# Pairing a Minibinder with a Hydrolase Strand

An exposed β-strand poses a double chemical problem: its backbone needs hydrogen-bond partners, while the nonpolar side chains around it need shelter from water. A HAD-IIIA family hydrolase from Bradyrhizobium, possibly represented here by a single domain, presented such a site to a 63-residue minibinder. All structures and binding outcomes below were computed, not measured.

Target sequence: MKPVVFFDRDGVLNEDHGYLFEPGKLQWIEGAREAVKTVNDAGYLAFVVTNQSGVARGFYAEPDVEVLHRGMSDELAKVGARIDAFEYCPHHPNAVVAQYRVACVCRKPGPGMLRMLLGRMPSMSREAF

Starting binder: QKKLPIIILTSKGKNIKEYLKMLKKIVKNEELFEKYRKDKSKKNLKPFDLDEDEIDKIPDYGW

Predicted structure:
């Protein structure tokens, strides 16, 4: 199995100005794209995991998160870098939007997003094929 | 038992540019991976080895 880097998104890859969802407002942290490229070149899988409670609050929708992540991938590709997968948690126990008002397993600091991504990796497990 | 090297990079809003530089060095250098795996003072950058059979035991890093 390949080694893995898990990146937080906001405040690690992009500047954290709160509830970012618009691709035109994306600001990369200095050195972040180059770090992702270095991780790629070293043979590590690069995963992003992020809490996106703006969905739970009704500030934006899951498709908006996915559009932003595709935009991030497009910009990374310009420097030959990639994120191998993104995972996000749209839930919050106090969500305004009823469908996201759950006590989920994915919201950080819980390990659910890490487990989900690791479970998708090719491995020597007896269940791979 | 095969171990899976994992690095978790989180943000507390400080020193992230330095952590990005450290990450680039660690992925290229096994000795630095081991050094930072043992160094608990770097709370935002957490290298560890995961037993593939123990995915459920991923540590709580408070992220």
């Amino acid at each position: 199995m390949k080694p893995v880097v898990f990146f937080d998104r906001d405040g690690v890859l992009n500047e954290d100005h709160g509830y970012l969802f618009e691709p035109g407002k994306l600001q990369w942290i200095e050195g972040a794209r180059e770090a992702v490229k270095t991780v790629n070149d070293a043979g590590y899988l690069a995963f992003v995991v992020t809490n996106q409670s703006g969905v739970a609050r009704g500030f934006y929708a899951e498709p908006d998160v996915e559009v932003l992540h595709r935009g991030m991938s497009d910009e990374l590709a310009k420097v030959g870098a990639r994120i191998d997968a993104f995972e996000y948690c749209p839930h919050h126990p106090n969500a305004v939007v009823a469908q996201y008002r759950v006590a989920c397993v994915c919201r950080k600091p819980g390990p659910g997003m890490l487990r989900m991504l690791l479970g998708r990796m090719p491995s020597m497990s007896r269940e791979a094929f | 038992q095969k171990k899976l090297p994992i690095i978790i990079l989180t943000s507390k809003g400080k020193n992230i540019k330095e952590y990005l530089k450290m990450l680039k060095k660690i992925v290229k250098n096994e000795e630095l991976f081991e050094k930072y795996r043992k160094d608990k003072s770097k709370k935002n950058l957490k290298p560890f080895d995961l037993d593939e059979d123990e995915i459920d035991k991923i540590p709580d890093y408070g992220w």

The binder's first strand paired with target V4, F6 and D8. Its first helix lay against the target helix bearing A35, T38 and V39, while its third helix and tail covered target P109, L114 and R115. Each design was made from, and compared with, the best so far, called the working design.

## Design 1: L4I and P5K

Together, L4I and P5K improved predicted binding. On the binder's first strand, position 4 kept its contact with target M1 but lost M121. Lysine at position 5, like proline, touched target P3 and hydrogen-bonded to the V4 backbone. The contacts did not explain the gain. Both new residues suit a β-strand better than their predecessors, which may have helped, but neither could be credited alone. Both entered the working design.

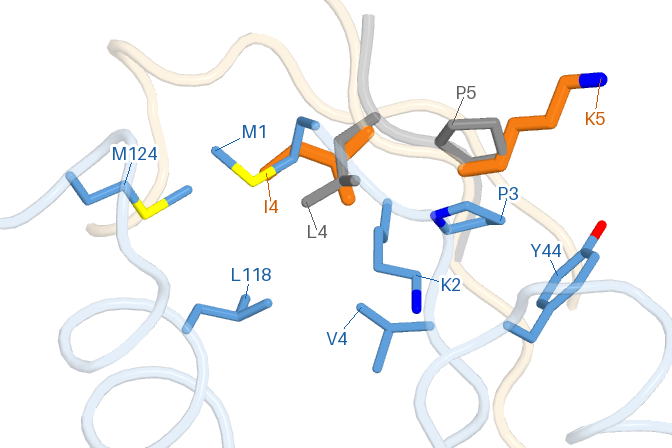
L4I and P5K near target M1, P3 and V4, with old side chains gray, new ones orange and target residues blue. Throughout, dashed lines are the polar contacts of just the one model drawn; only those that persist from model to model count as bonds in the text.

## Design 2: L9K

According to the model, L9K likely diminished binding severely. Leucine had rested against target F7 and V12 while its backbone bonded to F6 and D8. With lysine, no reliable bound structure emerged, plausibly because burying a charge among these nonpolar groups is costly. Leucine stayed.

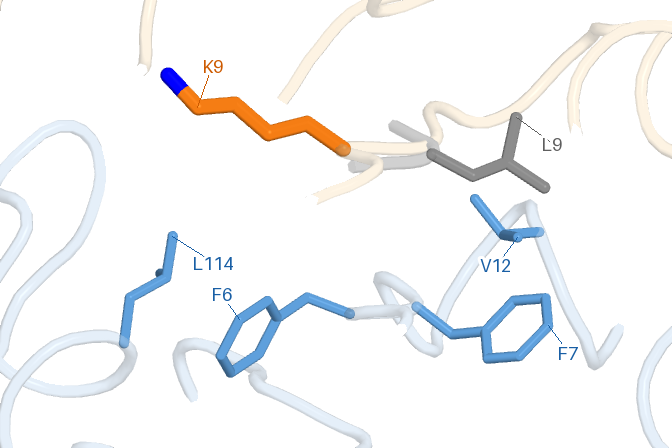
L9K beside target F6, F7, V12 and L114.

## Design 3: D60H

With D60H, the binder was predicted to bind about equally well. Both side chains touched target P109 from the third helix, suggesting that the negative charge was dispensable. The mutation was not kept.

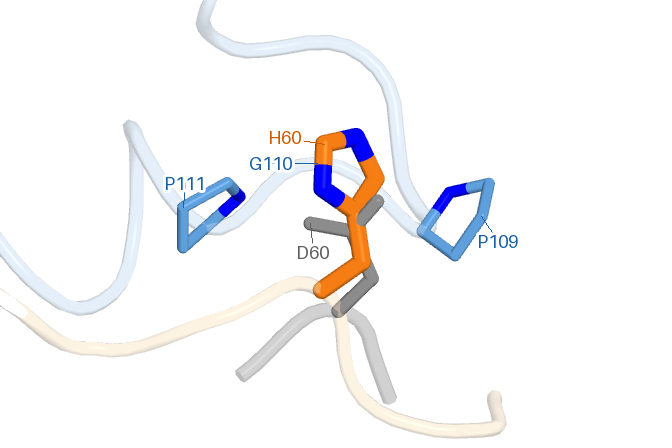
D60H beside target P109, G110 and P111.

## Design 4: I6V

Swapping in I6V left a binder expected to perform much like the working design. The shorter strand residue still met target F6 but no longer reached L118, a contact that apparently mattered little. Isoleucine was retained.

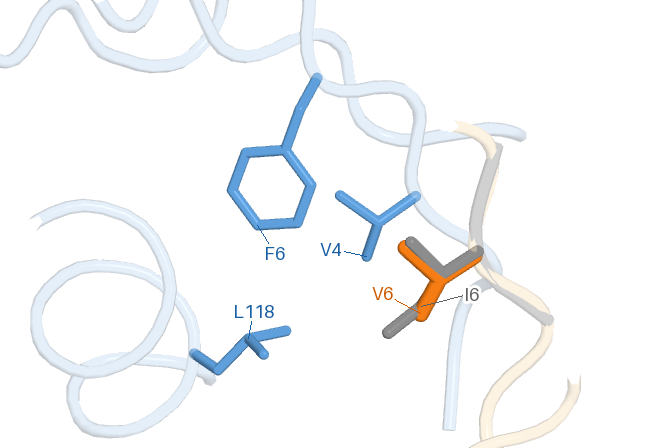
I6V with target V4, F6 and L118.

## Design 5: D60Y

Predicted affinity after D60Y was essentially unchanged. Tyrosine extended the contact from target P109 to G110, yet neither ring tried here outperformed aspartate, which remained.

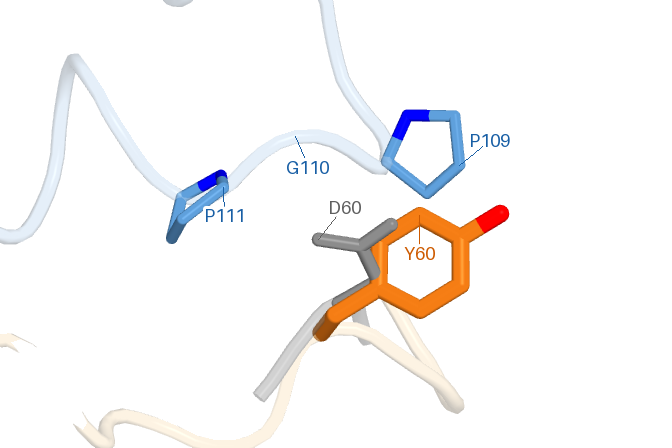
D60Y near target P109, G110 and P111.

## Design 6: W63F

Modelled binding held under W63F. The terminal tryptophan had touched target F6, V49, K108, P109 and L114, whereas phenylalanine retained only K108. The contacts did not explain this tolerance, although a mobile chain end may contribute less than one structure suggests. Tryptophan stayed.

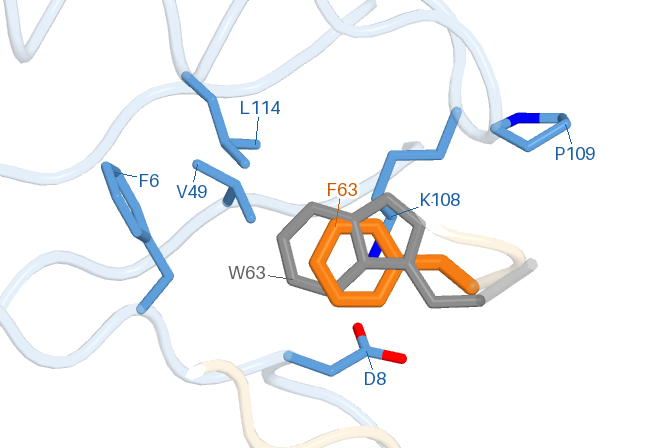
W63F among target F6, D8, V49, K108, P109 and L114.

## Design 7: K5V

The model indicated that K5V likely weakened binding. Valine preserved both the contact with target P3 and the backbone bond to V4, leaving the loss unexplained. Because valine favors strands, strand preference alone could not account for the results at this position. Lysine was kept.

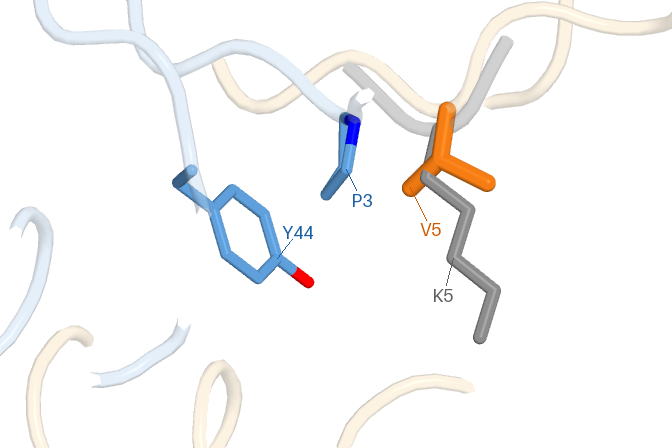
K5V beside target P3 and Y44.

## Design 8: I7Y and V27Y

When I7Y and V27Y were made together, the binder was predicted to bind far worse. Strand residue I7 had contacted target V5 and Y44 and bonded to the V4 and F6 backbone. Helix residue V27 had met target T38, V39, A42 and Y44. No dependable complex was obtained with the tyrosines. Two large rings converging near Y44 may have overcrowded the interface, though either could have been responsible. Both were discarded.

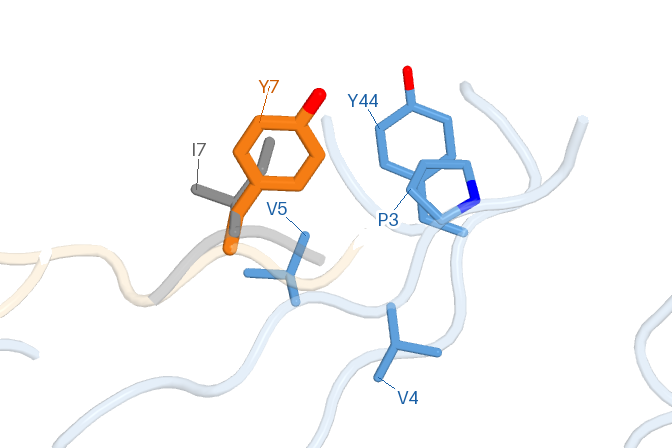
I7Y with target P3, V4, V5 and Y44.

## Design 9: K28A

Introducing K28A gave a binder computed to be about as strong as the working design. Alanine gave up the first helix's lysine contact with target T38, and binder I58 lost a backbone hydrogen bond to target R115. Neither seemed essential. The mutation was not adopted.

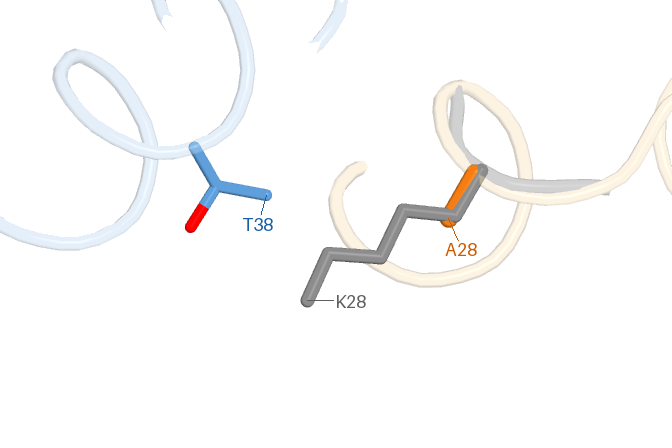
K28A beside target T38.

## Design 10: I16Q

After I16Q, expected affinity stayed about level. Isoleucine on the first helix had covered target V12 and I29; glutamine touched G11 instead. Tolerance of a polar amide suggested a partly exposed position. Isoleucine remained.

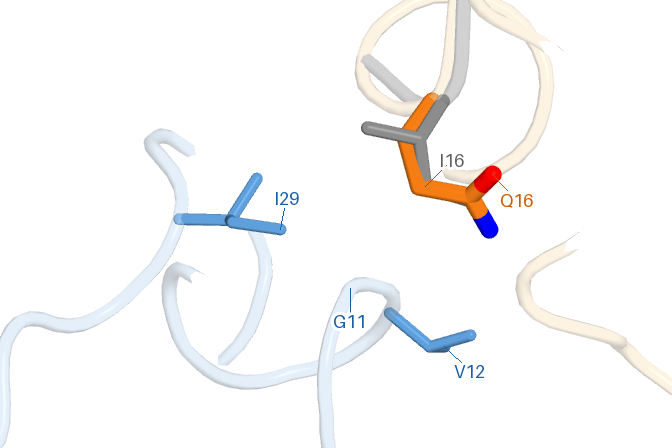
I16Q near target G11, V12 and I29.

## Design 11: I58L

Predicted binding held with I58L. Leucine on the third helix preserved the contacts with target P111 and R115, including the backbone hydrogen bond, and added L114. Either nonpolar isomer appeared adequate, and the working design was unchanged.

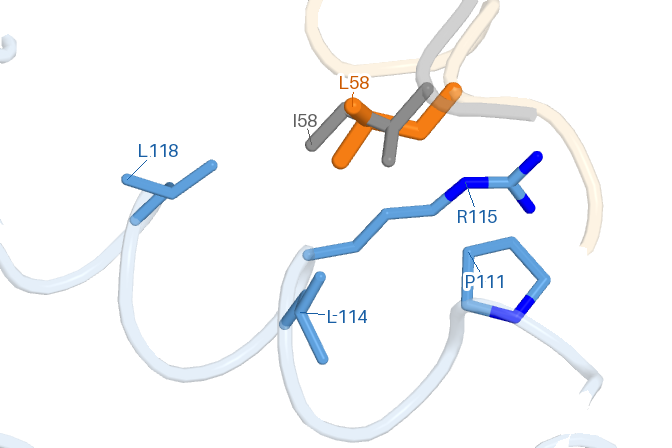
I58L against target P111, L114, R115 and L118.

## Design 12: K17Q

By the model's estimate, K17Q had little effect on binding. Lysine on the first helix had formed a salt bridge with target E30, whereas glutamine only grazed I29 and E30. Exposed ion pairs often yield little because water solvates the separated charges well, which may have applied here. Lysine stayed.

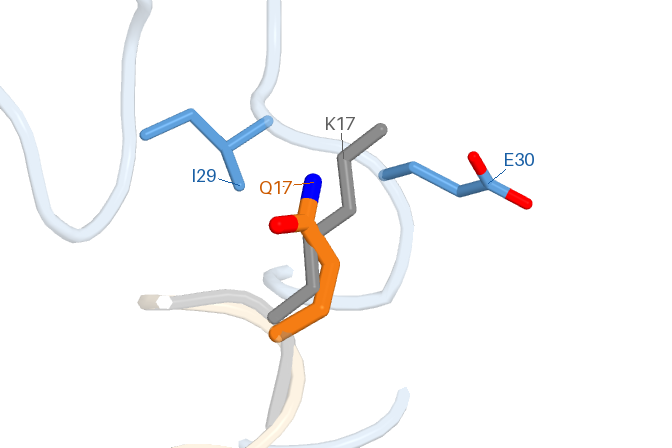
K17Q beside target I29 and E30.

## Design 13: K24N

With K24N in place, the binder was expected to bind about as well. Asparagine still met target A35 and T38. Further along the same helix, binder V27 lost contact with target T38 and V39, and binder K28 with T38, without evident cost. The mutation was set aside.

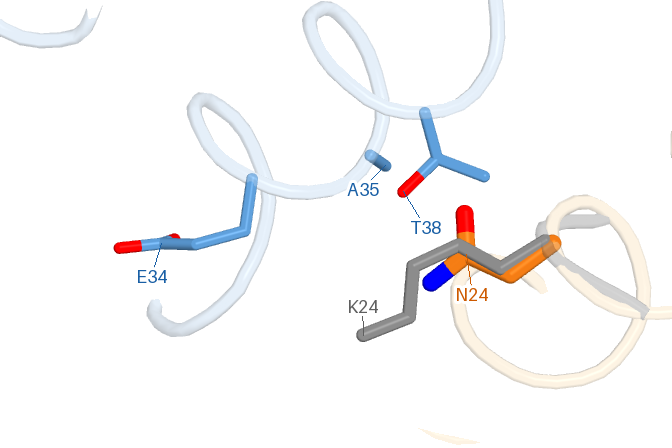
K24N facing target E34, A35 and T38.

## Design 14: P59K

Swapping in P59K produced a stronger binder in the prediction. Proline had only brushed target P111, and lysine only brushed P109 and P111, so the larger changes lay elsewhere. Binder D56 gained a salt bridge with target R115, binder W63 a hydrogen bond to the target P109 backbone, and binder I4 a contact with target M121. Meanwhile, binder I6 lost target L118, and hydrogen bonds from binder S11 to target D8 and binder I58 to target R115 disappeared.

Removing proline's backbone constraint may have let the third helix and tail settle more favorably. P59K joined the working design.

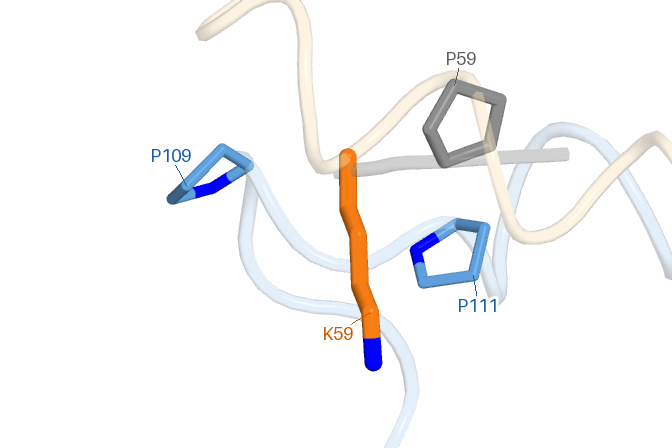
P59K near target P109 and P111.

## Design 15: K24I

Computed affinity after K24I was about the same. Isoleucine kept the contacts with target A35 and T38, while binder V27 lost target V39 and binder K28 lost target T38. Charged, polar and nonpolar residues had now all served similarly at position 24, and lysine remained.

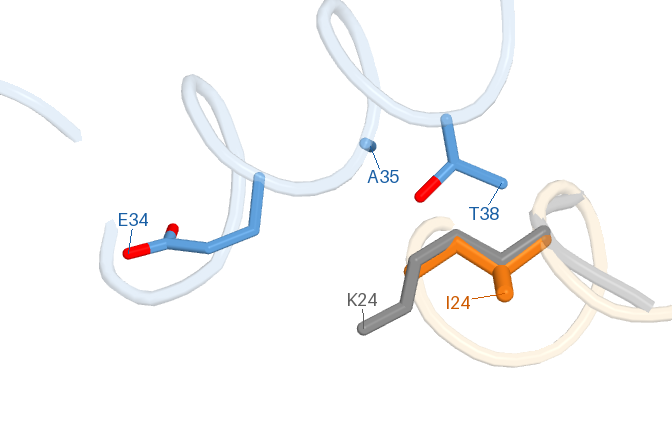
K24I facing target E34, A35 and T38.

## Design 16: L9K and L23I

Predicted binding worsened sharply with L9K and L23I. Both leucines had contacted target F7, with L9 also meeting V12 and L23 reaching V5 and V39 from the first helix. The model found no convincing complex. Since L9K had done similar damage alone, it probably sufficed here, leaving the effect of L23I unknown. Neither was kept.

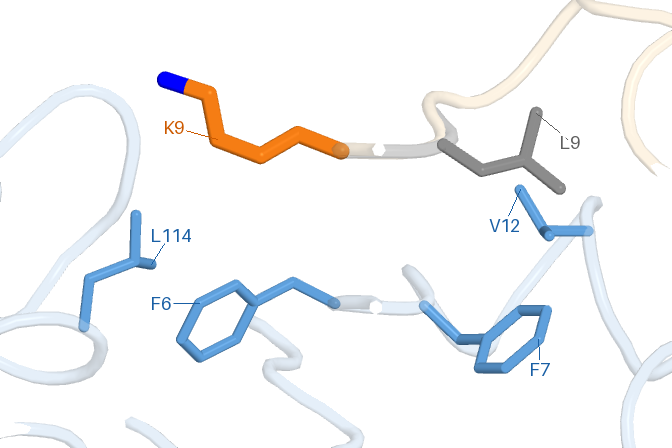
L9K with target F6, F7, V12 and L114.

## Design 17: V27L and D56V

The calculation suggested that V27L with D56V diminished binding. Leucine retained target V39 and Y44 but exchanged A42 for T38, and binder K28 lost its T38 contact. Valine at position 56 gave up the salt bridge with target R115, instead making a backbone hydrogen bond to it and touching F129. Extra bulk at 27, lost charge at 56, or both could have been the cause. The pair was rejected.

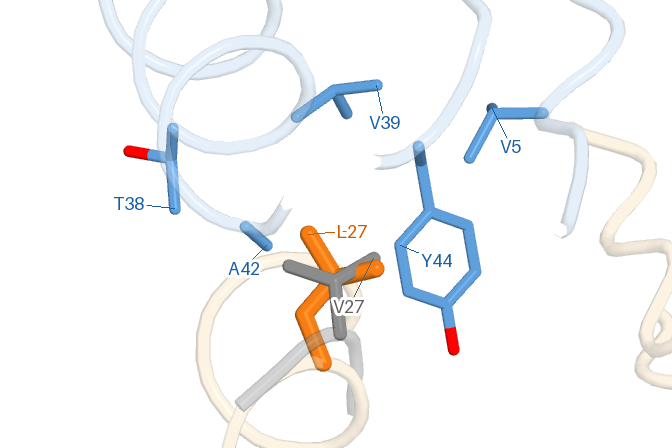
V27L among target V5, T38, V39, A42 and Y44.

## Design 18: L9V and I58S

With L9V and I58S, the binder was predicted to bind worse. Valine maintained leucine's backbone bonds and its contacts with target F7 and V12. Serine lost target L114 and scarcely reached P111 and R115. Binder Y61 moved onto L114, binder E52 gained target M1, and binder I4 lost target M121, while binder D56 traded its salt bridge with R115 for a backbone hydrogen bond. Both mutations removed nonpolar bulk, a plausible cause, but their shares were not separable. Neither was carried forward.

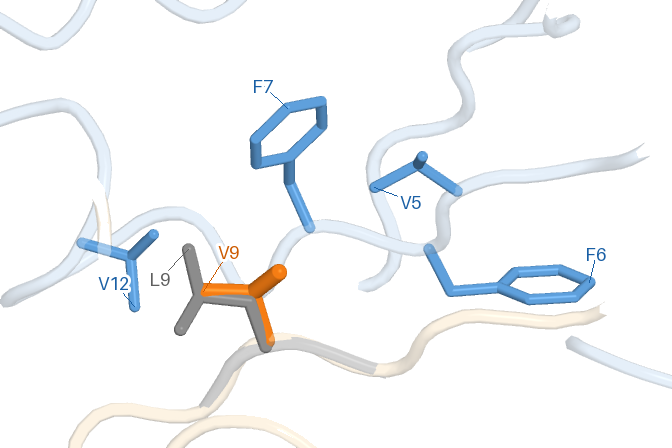
L9V beside target V5, F6, F7 and V12.

## Design 19: P47V

Predicted affinity after P47V was improved. Neither residue made persistent contact with the target, so contacts offered no explanation. Position 47 lay in the binder's second strand, where valine supplies the backbone NH that proline lacks and may have steadied the fold. The mutation was kept.

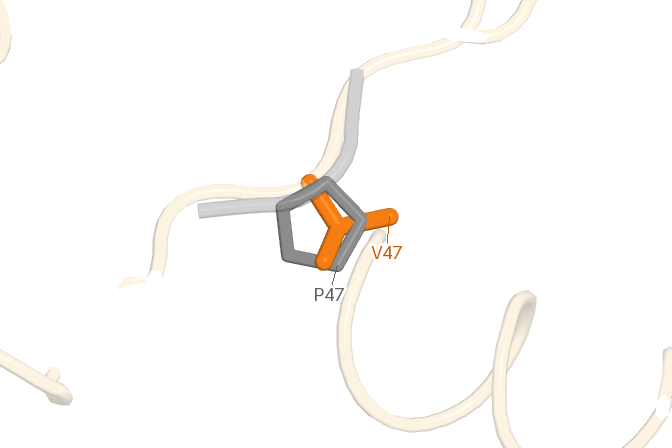
P47V, with no target residue close enough to be drawn.

## What the predictions favored

The best design combined L4I, P5K, P59K and P47V. It was predicted to bind far better than the starting binder, with a confidently modelled interface.

Final binder: QKKIKIIILTSKGKNIKEYLKMLKKIVKNEELFEKYRKDKSKKNLKVFDLDEDEIDKIKDYGW

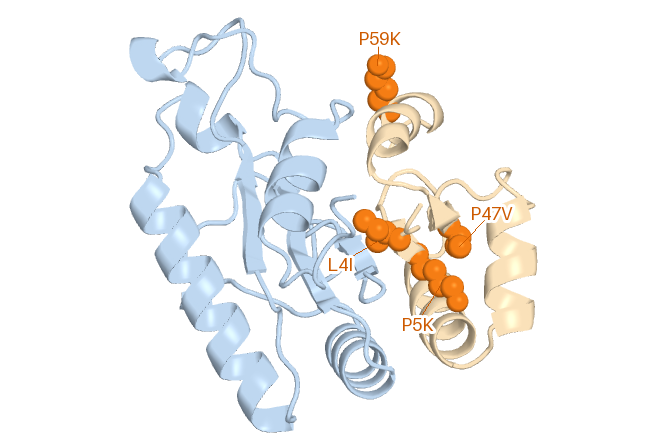
The final complex, with the target pale blue, the binder pale orange and side chains differing from the start as orange spheres.

The predictions favored a strand paired to target V4, F6 and D8 through binder positions 5, 7 and 9, with lysine preferred over valine at 5 and leucine at 9 against target F7 and V12. Aliphatic residues at binder 7, 20, 23 and 27 covered the adjoining nonpolar surface, although none was tested alone. Across the site, the favored arrangement had isoleucine or leucine at binder 58 near target L114 and aspartate at 56 opposite target R115. Binder positions 6, 16, 17, 24, 28, 60 and 63 tolerated the substitutions tried.

The clearest thing to avoid was lysine at binder position 9. The predictions also disfavored paired tyrosines at 7 and 27, and the combinations V27L with D56V and L9V with I58S. Finally, every predicted improvement involved replacing a proline, suggesting that this target favored a binder whose strands and third helix were free of that backbone constraint.